Reshaping an antibody interface against TsaE

A phenylalanine on a loop, followed directly by two isoleucines, marked this site on the tRNA threonylcarbamoyladenosine biosynthesis protein TsaE from a Dehalococcoidia bacterium. All structures and binding effects described here were computed, not measured.

Target sequence: MTHTRVEFISRSPEDTQTFGKRMGQMAKANDIFLLTGPLGAGKTCLTQGIVWGLGCHEYARSPTFIIATIYQGRLPIYHLDLFRIESSLELLDIGVEEYLEGEGVCIIEWADRTNDLFPLDSIKINLEHTRNRTHRKITIIAPDTSSGNLLRDLVSGF

Starting antibody Fv: VH: EVQLVQSGAEVKKPGSSVKVSCKASGGTFRLLIINWVRQAPGQGLEWMGGILPLFGSTNYAQKFQGRVTITADESTSTAYMELSSLRSEDTAVYFCARPSIGAPTYLDIWGQGTMVTVSS VL: QSVLTQPPSASGTPGLRVTISCSGSSSNTGLIFGNWYQHLPGTAPKLLIHSNSKRPSGVPDRFSGSKSGTSASLAISGLQSEDEADYYCAAVESGSNSWVFGGGTKLTVL

Backbone model:
């Protein structure tokens, strides 16, 4: 399986949410979004966009202290935060496999804590600070499928 | 395998408090989400709240906000539900239950229930 | 606050099929449906169906679940006298992780 890599600069939290909304509108059952980046890089902001794009109008909050929050859009949305999870064994104890094998959409913040448990066809999204305080560099790596091609189209205009 | 064992039946007066325990065995206690559900006589099941012991993070049903306190003790693998300002309509069987391992969308393991009777 | 609506009672004849419905008070965008519990008085509730249609180990295949839009259904085929119980649908509220139970359906086997 080959992968498509796309980069763009988000200039504001609104840009990040707008891109997230486009991703959510195109999301399919069993899609897995793996979000990485330092604290404050916009992972929850992007998550908010994806949740809105899936048709859920709820306010998204980081589930750092509850590990998981569930939203209902046109598909179930499993929003996980792995910041406080220290090992693959703890992920297995939580039962992360059931989320990954479900019929909903998974959005996993801090996914780089134990990357080896996630499917190779997961959509990886890295957010980085830039020298401009309001800008973020967003890098997306997705399977080189029709979804990967759609991601290229979605970043056009940013 | 996870098992949940609850404390015994209690008889309480109106205006007092009750604290029901739920001891877990098996699994990693700090990662279990322990929920509390009650059933009053002739009534349906009613969710009261839950706790994730790892952080002590609680989630309470609006109806019970301000009267219910859910806590957890990692050293004894025991969760507690305390209900204050008891009324006769709080007479019920109280259950602890957890979702499936890692999936908070269904309650697969239940305690045996604790009867709490509130009468003068 | 979300409400799950079930008929308060249902009846069926041994050997035949009965269906119990459950619907949300709004569109399916506010609730995550798909789990069902059997409750016999004096015992703990027992999970029958999760994830809309999946049976846990030990649940007979005559119990089946389905979901369509804002409604969920529990079907019991080959009805037996021991199926006389209360049946609850349940959901998790979007965003809050709060649990909602239906009002329950008392099933009588005639």
């Amino acid at each position: 399986m080959t992968h498509t890599r796309v980069e763009f600069i988000s200039r504001s939290p609104e840009d990040t949410q707008t891109f997230g909304k486009r991703m959510g509108q195109m999301a399919k059952a069993n899609d897995i979004f793996l979000l990485t980046g330092p604290l404050g890089a916009g992972k929850t902001c992007l998550t908010q966009g994806i949740v809105w794009g899936l048709g859920c109008h709820e306010y998204a909050r980081s589930p750092t202290f509850i590990i998981a929050t569930i939203y209902q859009g046109r598909l179930p949305i499993y929003h996980l935060d792995l910041f406080r999870i220290e090992s693959s064994l703890e992920l297995l104890d939580i039962g992360v496999e059931e989320y990954l094998e479900g019929e909903g959409v998974c959005i996993i913040e801090w996914a780089d804590r134990t990357n080896d448990l996630f499917p190779l066809d997961s959509i990886k999204i890295n957010l980085e600070h830039t020298r401009n305080r309001t800008h973020r560099k967003i890098t997306i790596i997705a399977p080189d499928t029709s979804s990967g091609n759609l991601l290229r189209d979605l970043v056009s205009g940013f | 395998e996870v098992q949940l064992v609850q404390s015994g039946a209690e008889v309480k007066k109106p205006g007092s408090s009750v604290k029901v325990s739920c001891k877990a065995s098996g699994g990693t206690f700090r990662l279990l989400i322990i929920n509390w559900v009650r059933q009053a006589p002739g009534q349906g099941l009613e969710w009261m709240g839950g706790i994730l012991p790892l952080f002590g993070s609680t989630n309470y049903a609006q109806k019970f906000q301000g009267r219910v306190t859910i806590t957890a003790d990692e050293s004894t693998s025991t969760a507690y539900m305390e209900l204050s300002s008891l009324r006769s309509e709080d007479t019920a069987v109280y259950f602890c239950a957890r979702p499936s391992i890692g999936a908070p969308t269904y309650l697969d393991i239940w305690g045996q229930g604790t009867m709490v009777t509130v009468s003068s | 606050q979300s409400v799950l609506t079930q008929p308060p009672s249902a009846s069926g004849t041994p050997g035949l099929r009965v269906t119990i419905s459950c619907s949300g008070s709004s569109s399916n965008t506010g609730l995550i449906f798909g789990n069902w519990y059997q409750h016999l008085p004096g015992t703990a509730p027992k999970l029958l169906i999760h994830s809309n249609s999946k049976r846990p180990s030990g649940v007979p295949d005559r119990f089946s679940g389905s979901k369509s839009g804002t409604s969920a259904s529990l079907a019991i085929s080959g009805l037996q006298s021991e199926d006389e119980a209360d049946y609850y649908c349940a959901a998790v509220e979007s965003g809050s992780n709060s649990w909602v139970f239906g009002g329950g359906t008392k099933l009588t086997v005639l």

Residues were numbered sequentially along each chain, and the starting design served as the first lead.

The first step changed light-chain Leu31 to Thr and Asn97 to Met. Leu31, in CDR-L1, grazed target Gln72, while Asn97, in CDR-L3, hydrogen-bonded to the backbone of target Ala68 and Ile70. The predicted effect on binding was strongly negative, and no reliable pose emerged. Methionine cannot reproduce an amide's hydrogen bonds, a plausible cause, although neither replacement was tested alone.

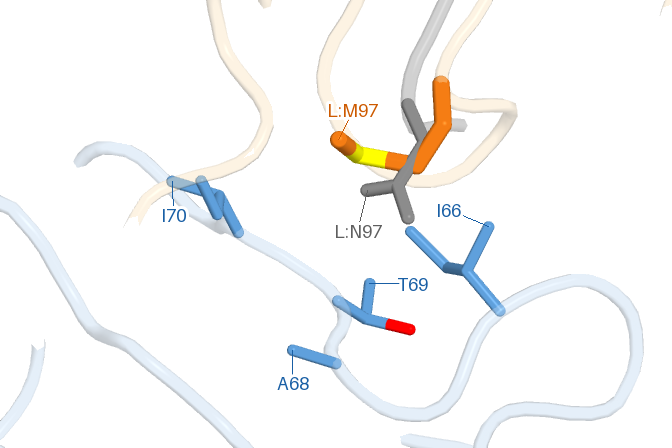
Light-chain Asn97 (gray) to Met (orange), with target Ile66, Ala68, Thr69 and Ile70 in blue. The close-ups each come from a single predicted structure, whose polar contacts are dashed; some don't hold up in repeat predictions, and the text doesn't count them.

Next came heavy-chain Ile101 to Leu, where CDR-H3 rested against target Ile94. Predicted binding held, and the lead was unchanged. Leucine leaned on target Asp93 instead, apparently an even trade.

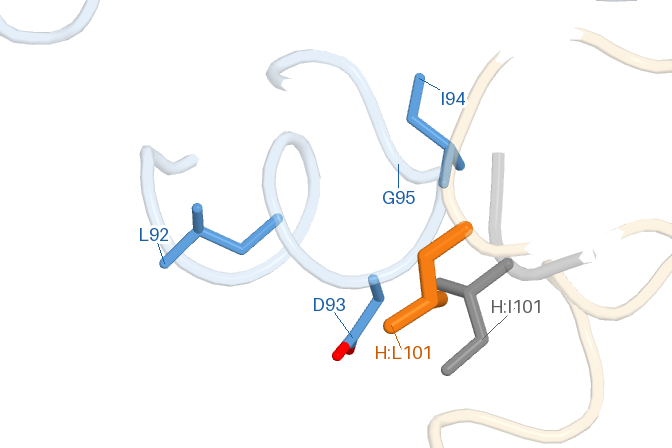
Heavy-chain Ile101 to Leu, beside target Asp93, Ile94 and Gly95.

The third step combined heavy-chain Leu31 to Tyr and Gly102 to Tyr with light-chain Ser94 to Arg. Leu31 touched target Glu90 and Ile94, Gly102 shared a backbone hydrogen bond with target Ile94, and Ser94 lay against target Tyr71 and Gln72, bonding to the latter's backbone. In silico, this looked like a severe downgrade. No dependable pose remained, perhaps because a large side chain had entered a tight space.

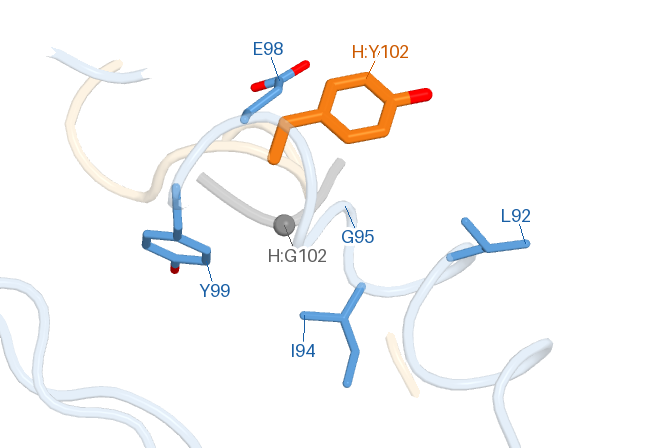
Heavy-chain Gly102 to Tyr, overlaid on the earlier pose near target Ile94, Glu98 and Tyr99.

Heavy-chain Phe55 to Tyr altered a CDR-H2 ring lying against target Phe65 and Arg84. The computed binding call was no change, and the lead stayed. Tyrosine kept both contacts and reached target Thr64, hydrogen-bonding to its backbone. Such a bond may merely replace one with water.

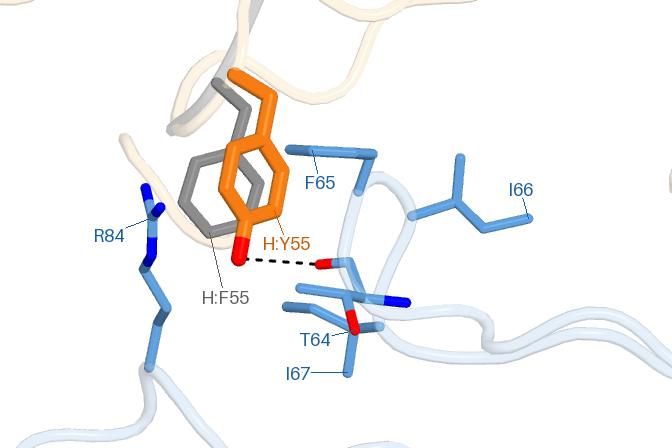
Heavy-chain Phe55 to Tyr, with target Thr64, Phe65 and Arg84.

Heavy-chain Leu31 to Tyr was then tried alone, at the CDR-H1 contact with target Glu90 and Ile94. The antibody was predicted to bind better, and this variant became the current lead. The broader ring also covered target Asp93, which seemingly outweighed losses including the salt bridge from heavy-chain Arg30 to target Glu90 and the backbone bond of heavy-chain Gly102. Suspicion for the third step thus shifted to its other replacements.

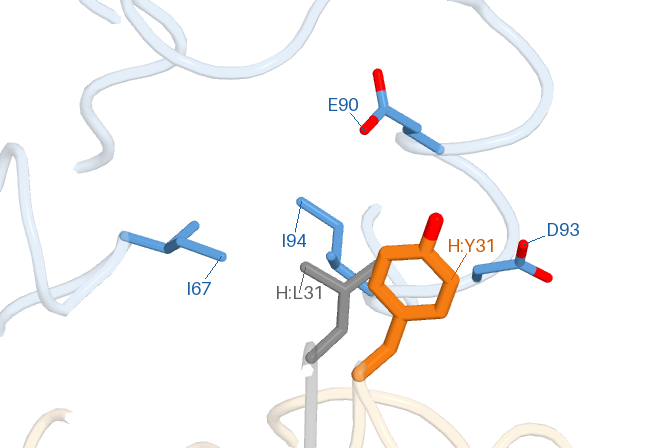
Heavy-chain Leu31 to Tyr, with target Glu90, Asp93 and Ile94.

The sixth step made heavy-chain Leu52 to Ile and Gly102 to Lys, plus light-chain Ser94 to Ala. Leu52 sat on target Ile66 and Ile67, Gly102 skimmed target Asp93 through Gly95, and Ser94 still bonded to target Gln72. The modelled effect was strongly negative, with no trustworthy pose. Altered branching, a crowded lysine or the missing serine hydroxyl could each have contributed.

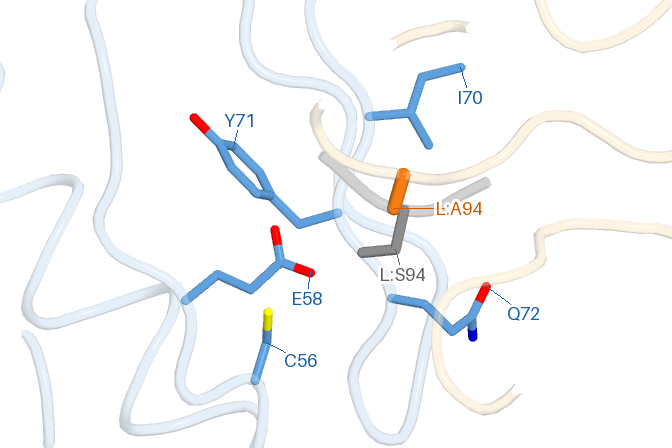
Light-chain Ser94 to Ala, near target Ile70, Tyr71 and Gln72.

The seventh step joined heavy-chain Phe55 to Tyr and Ala103 to Leu with light-chain Ile32 to Val. Phe55 touched target Phe65, Ile67 and Arg84, the Ala103 backbone bonded to target Tyr99, and Ile32 met target Ile70 and Gln72. Predicted binding improved, and all three were carried forward. Leu103 nestled against target Tyr78, Glu98 and Tyr99, with a backbone bond to Glu98, while light-chain Phe33 gained target Pro76 and Tyr78. Val32 kept the old contacts, and Tyr55 lost target Ile67. Fuller packing around the leucine was a likely explanation, though it was never isolated.

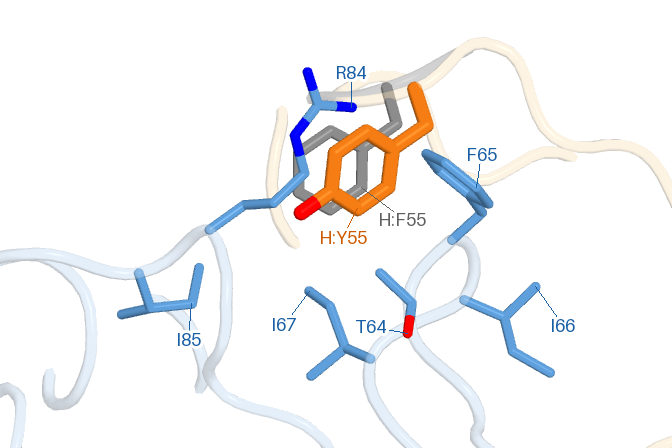
Heavy-chain Phe55 to Tyr, beside target Phe65, Ile67 and Arg84.

Heavy-chain Gly102 to Met added a side chain where CDR-H3 brushed target Ile94, Gly95, Glu98 and Tyr99. Checked in silico, it looked like a downgrade. Methionine reached target Ile67, Ile85 and Ile94 and restored the backbone bond to Ile94, but heavy-chain Leu103 lost its bond to target Glu98, and heavy-chain Tyr31 left target Asp93. Making room probably displaced these neighbours.

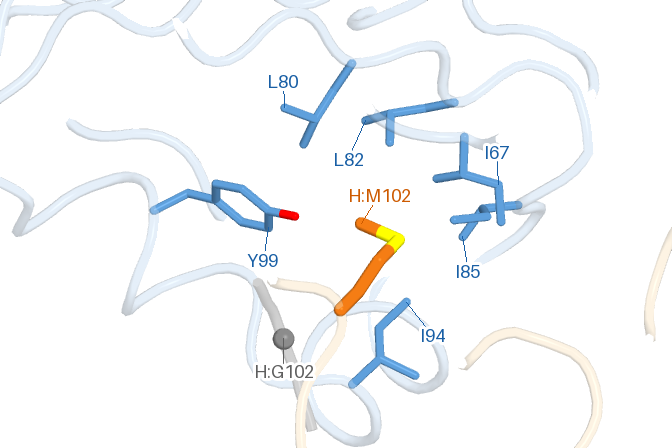
Heavy-chain Gly102 to Met near target Ile67, Ile85 and Ile94, with the old binder overlaid on the new pose.

The ninth step paired heavy-chain Thr28 to Ile, at a faint contact with target Asp93, and heavy-chain Tyr55 to Phe, against target Phe65 and Arg84. The computed call was no change, so neither was kept. Isoleucine settled onto Asp93 and phenylalanine retained both partners, again suggesting that the ring's hydroxyl mattered little.

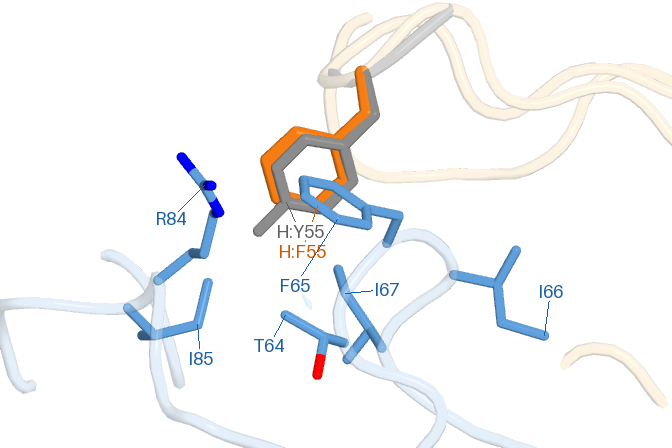
Heavy-chain Tyr55 to Phe, with target Phe65 and Arg84.

The tenth step combined heavy-chain Tyr31 to Arg and Leu103 to Tyr with light-chain Ser94 to Tyr. Tyr31 covered target Glu90, Asp93 and Ile94, by now also hydrogen-bonding to Glu90. Leu103 met target Tyr78, Glu98 and Tyr99, and Ser94 held target Tyr71 and Gln72. This antibody was expected to bind far worse, and it could not be placed reliably. Every variant that replaced light-chain Ser94 fared very badly, hinting that serine mattered, but each also carried other replacements.

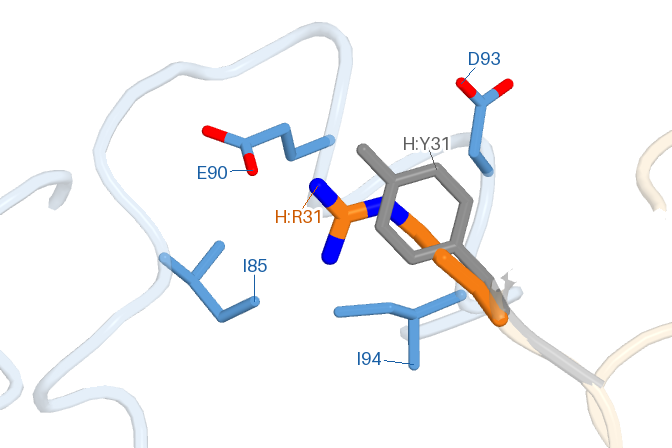
Heavy-chain Tyr31 to Arg, overlaid on the earlier pose near target Glu90, Asp93 and Ile94.

Light-chain Pro56 to Ala changed a CDR-L2 residue with no lasting target contact. The predicted effect was neutral, and proline stayed. Alanine made no lasting contact either, presumably lying too far away to matter.

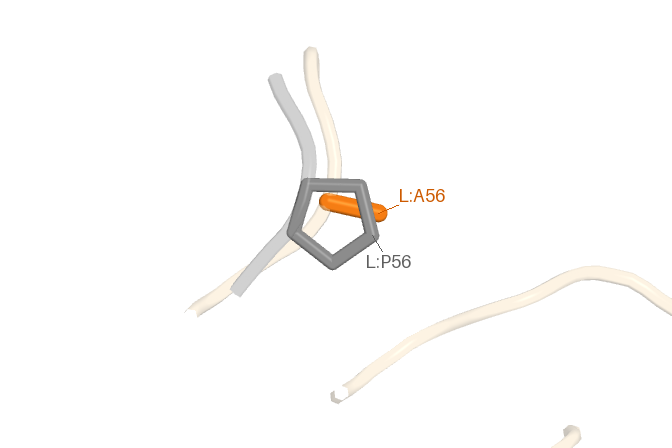
Light-chain Pro56 to Ala, with no target residue near enough to draw.

Heavy-chain Leu32 to Phe enlarged a CDR-H1 residue that grazed target Asp93 and Ile94. Modelled binding worsened. The ring found no stable partner, and although heavy-chain Gly102 regained its bond to target Ile94, heavy-chain Tyr31 lost target Glu90 and heavy-chain Leu103 lost its bond to target Glu98. The rigid ring may have shifted both loops.

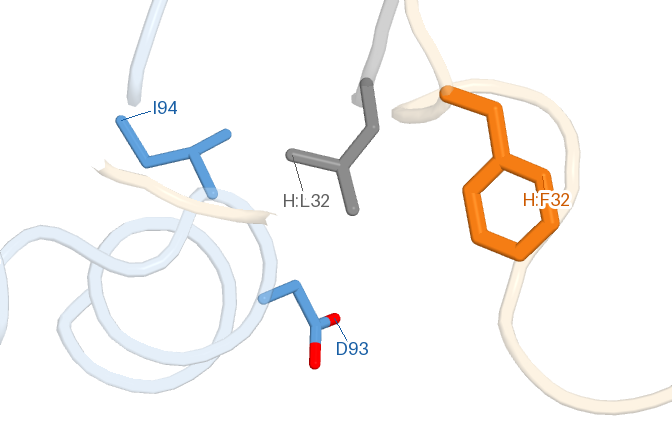
Heavy-chain Leu32 to Phe, near target Asp93 and Ile94.

The thirteenth step made heavy-chain Tyr31 to Asn and Tyr55 to Phe. The former ring covered target Glu90, Asp93 and Ile94, and the latter met target Phe65 and Arg84. In silico, the pair looked like a downgrade. Asn31 retained only Ile94, whereas Phe55 kept both contacts. Since either ring had served at position 55, the shrunken contact at position 31 was the likelier cause.

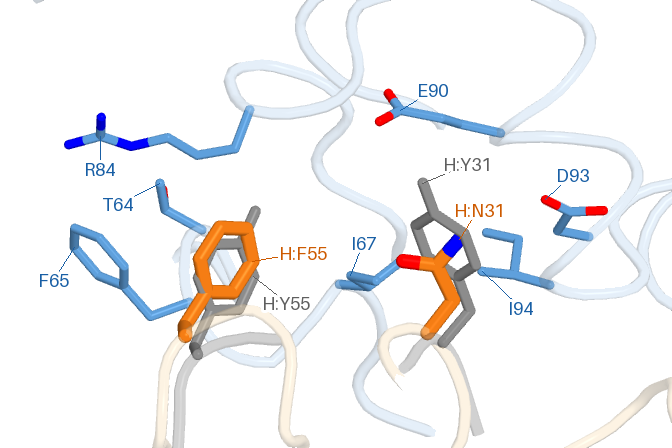
Heavy-chain Tyr31 to Asn and Tyr55 to Phe, with target Phe65, Arg84, Glu90, Asp93 and Ile94.

The fourteenth step made heavy-chain Leu32 to Arg and Ile101 to Gly. Leu32 lightly touched target Asp93 and Ile94, and Ile101 now rested on target Gly95. The computed call was a gain, and both entered the current lead. Arg32 hydrogen-bonded to the backbone of target Asp93 and Ile94, Gly101 just brushed target Glu98, and heavy-chain Leu54 gained target Ile67. Unlike leucine or phenylalanine, arginine can donate side-chain hydrogen bonds to carbonyls at a helix end, and glycine may have made room for it. Their contributions were not separated.

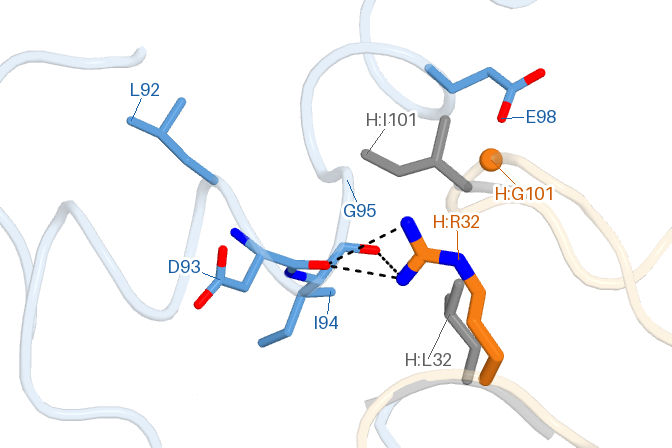
Heavy-chain Leu32 to Arg and Ile101 to Gly, with target Asp93, Ile94, Gly95 and Glu98.

Heavy-chain Thr105 to Ile came next, with light-chain Val92 to Leu. Thr105 lay against target Ile70, while Val92 had no regular partner. The antibody was predicted to bind about equally well, and the current lead stood. Both new residues only skimmed Ile70, so the added bulk apparently brought no closer fit.

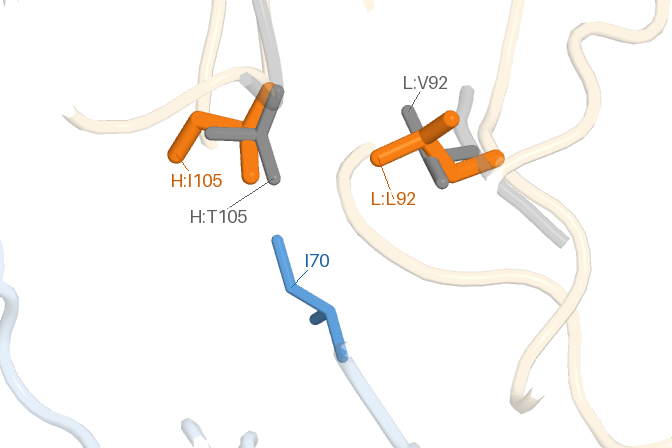
Heavy-chain Thr105 to Ile and light-chain Val92 to Leu, around target Ile70.

Light-chain Val92 to Leu was then paired with heavy-chain Thr28 to Ile. The valine lacked a steady contact, and the threonine grazed target Asp93. The modelled effect was neutral, and neither was adopted. Ile28 pressed against Asp93 and Leu92 brushed target Ile70, while heavy-chain Tyr31 lost its packing against target Glu90, possibly cancelling any benefit.

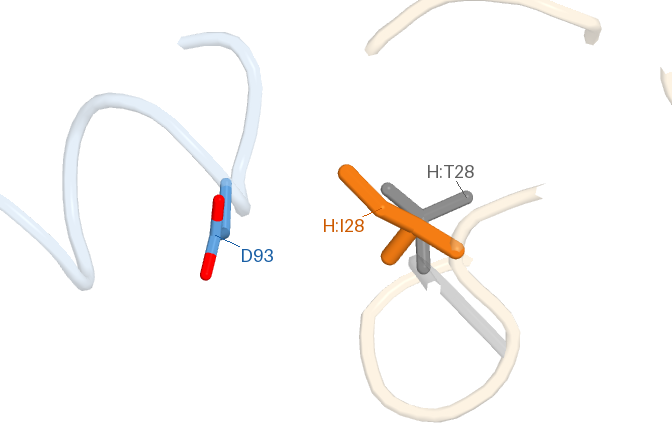
Heavy-chain Thr28 to Ile, beside target Asp93.

Heavy-chain Thr28 to Ile was also tried alone, at the same faint contact with target Asp93. Predicted binding held, and threonine stayed. Isoleucine again lay against Asp93, but a hydrocarbon probably gained little beside a charged carboxylate.

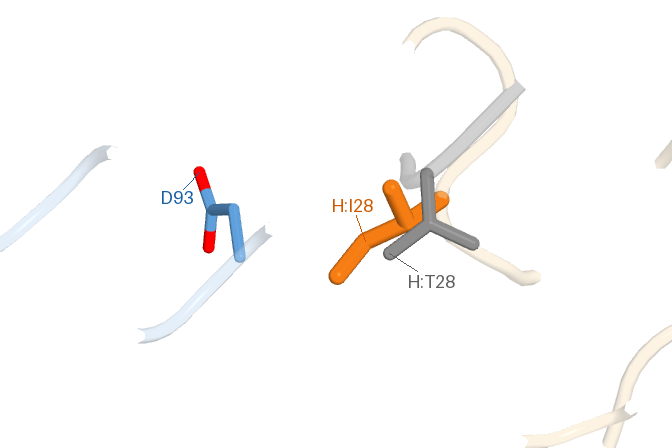
Heavy-chain Thr28 to Ile, with target Asp93.

The best design was therefore the lead from the fourteenth step, predicted to bind far better than the start, with a confidently modelled interface. It carried heavy-chain Leu31 to Tyr, Leu32 to Arg, Phe55 to Tyr, Ile101 to Gly and Ala103 to Leu, plus light-chain Ile32 to Val.

Final sequence: VH: EVQLVQSGAEVKKPGSSVKVSCKASGGTFRYRIINWVRQAPGQGLEWMGGILPLYGSTNYAQKFQGRVTITADESTSTAYMELSSLRSEDTAVYFCARPSGGLPTYLDIWGQGTMVTVSS VL: QSVLTQPPSASGTPGLRVTISCSGSSSNTGLVFGNWYQHLPGTAPKLLIHSNSKRPSGVPDRFSGSKSGTSASLAISGLQSEDEADYYCAAVESGSNSWVFGGGTKLTVL

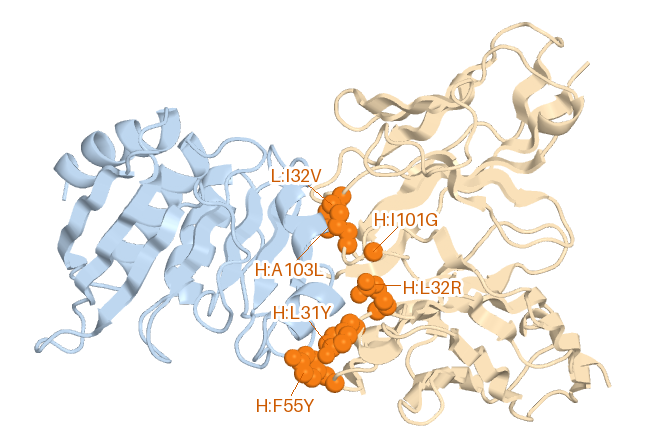
The whole final complex, with the target pale blue, the binder pale orange and the replaced side chains as orange spheres.

Against target Glu90, Asp93 and Ile94, the predictions favored a broad tyrosine ring at heavy-chain 31 and a hydrogen-bonding arginine at 32, accompanied by glycine at 101. They favored designs with leucine at heavy-chain 103 against target Tyr78, Glu98 and Tyr99, and accepted either phenylalanine or tyrosine at heavy-chain 55 against target Phe65 and Arg84. Nonpolar heavy-chain Leu52, Leu54 and Pro104 and light-chain Val32 covered target Ile66, Ile67 and Ile70, while the small residues heavy-chain Ser57 and light-chain Ser94, Gly95 and Asn97 bonded to the target's backbone.

The predictions disfavored bulk at heavy-chain 102, phenylalanine at heavy-chain 32, and combinations that removed heavy-chain Tyr31 or light-chain Ser94 or Asn97. Extra hydrocarbon at heavy-chain 28 and 105 or light-chain 92 offered no predicted benefit.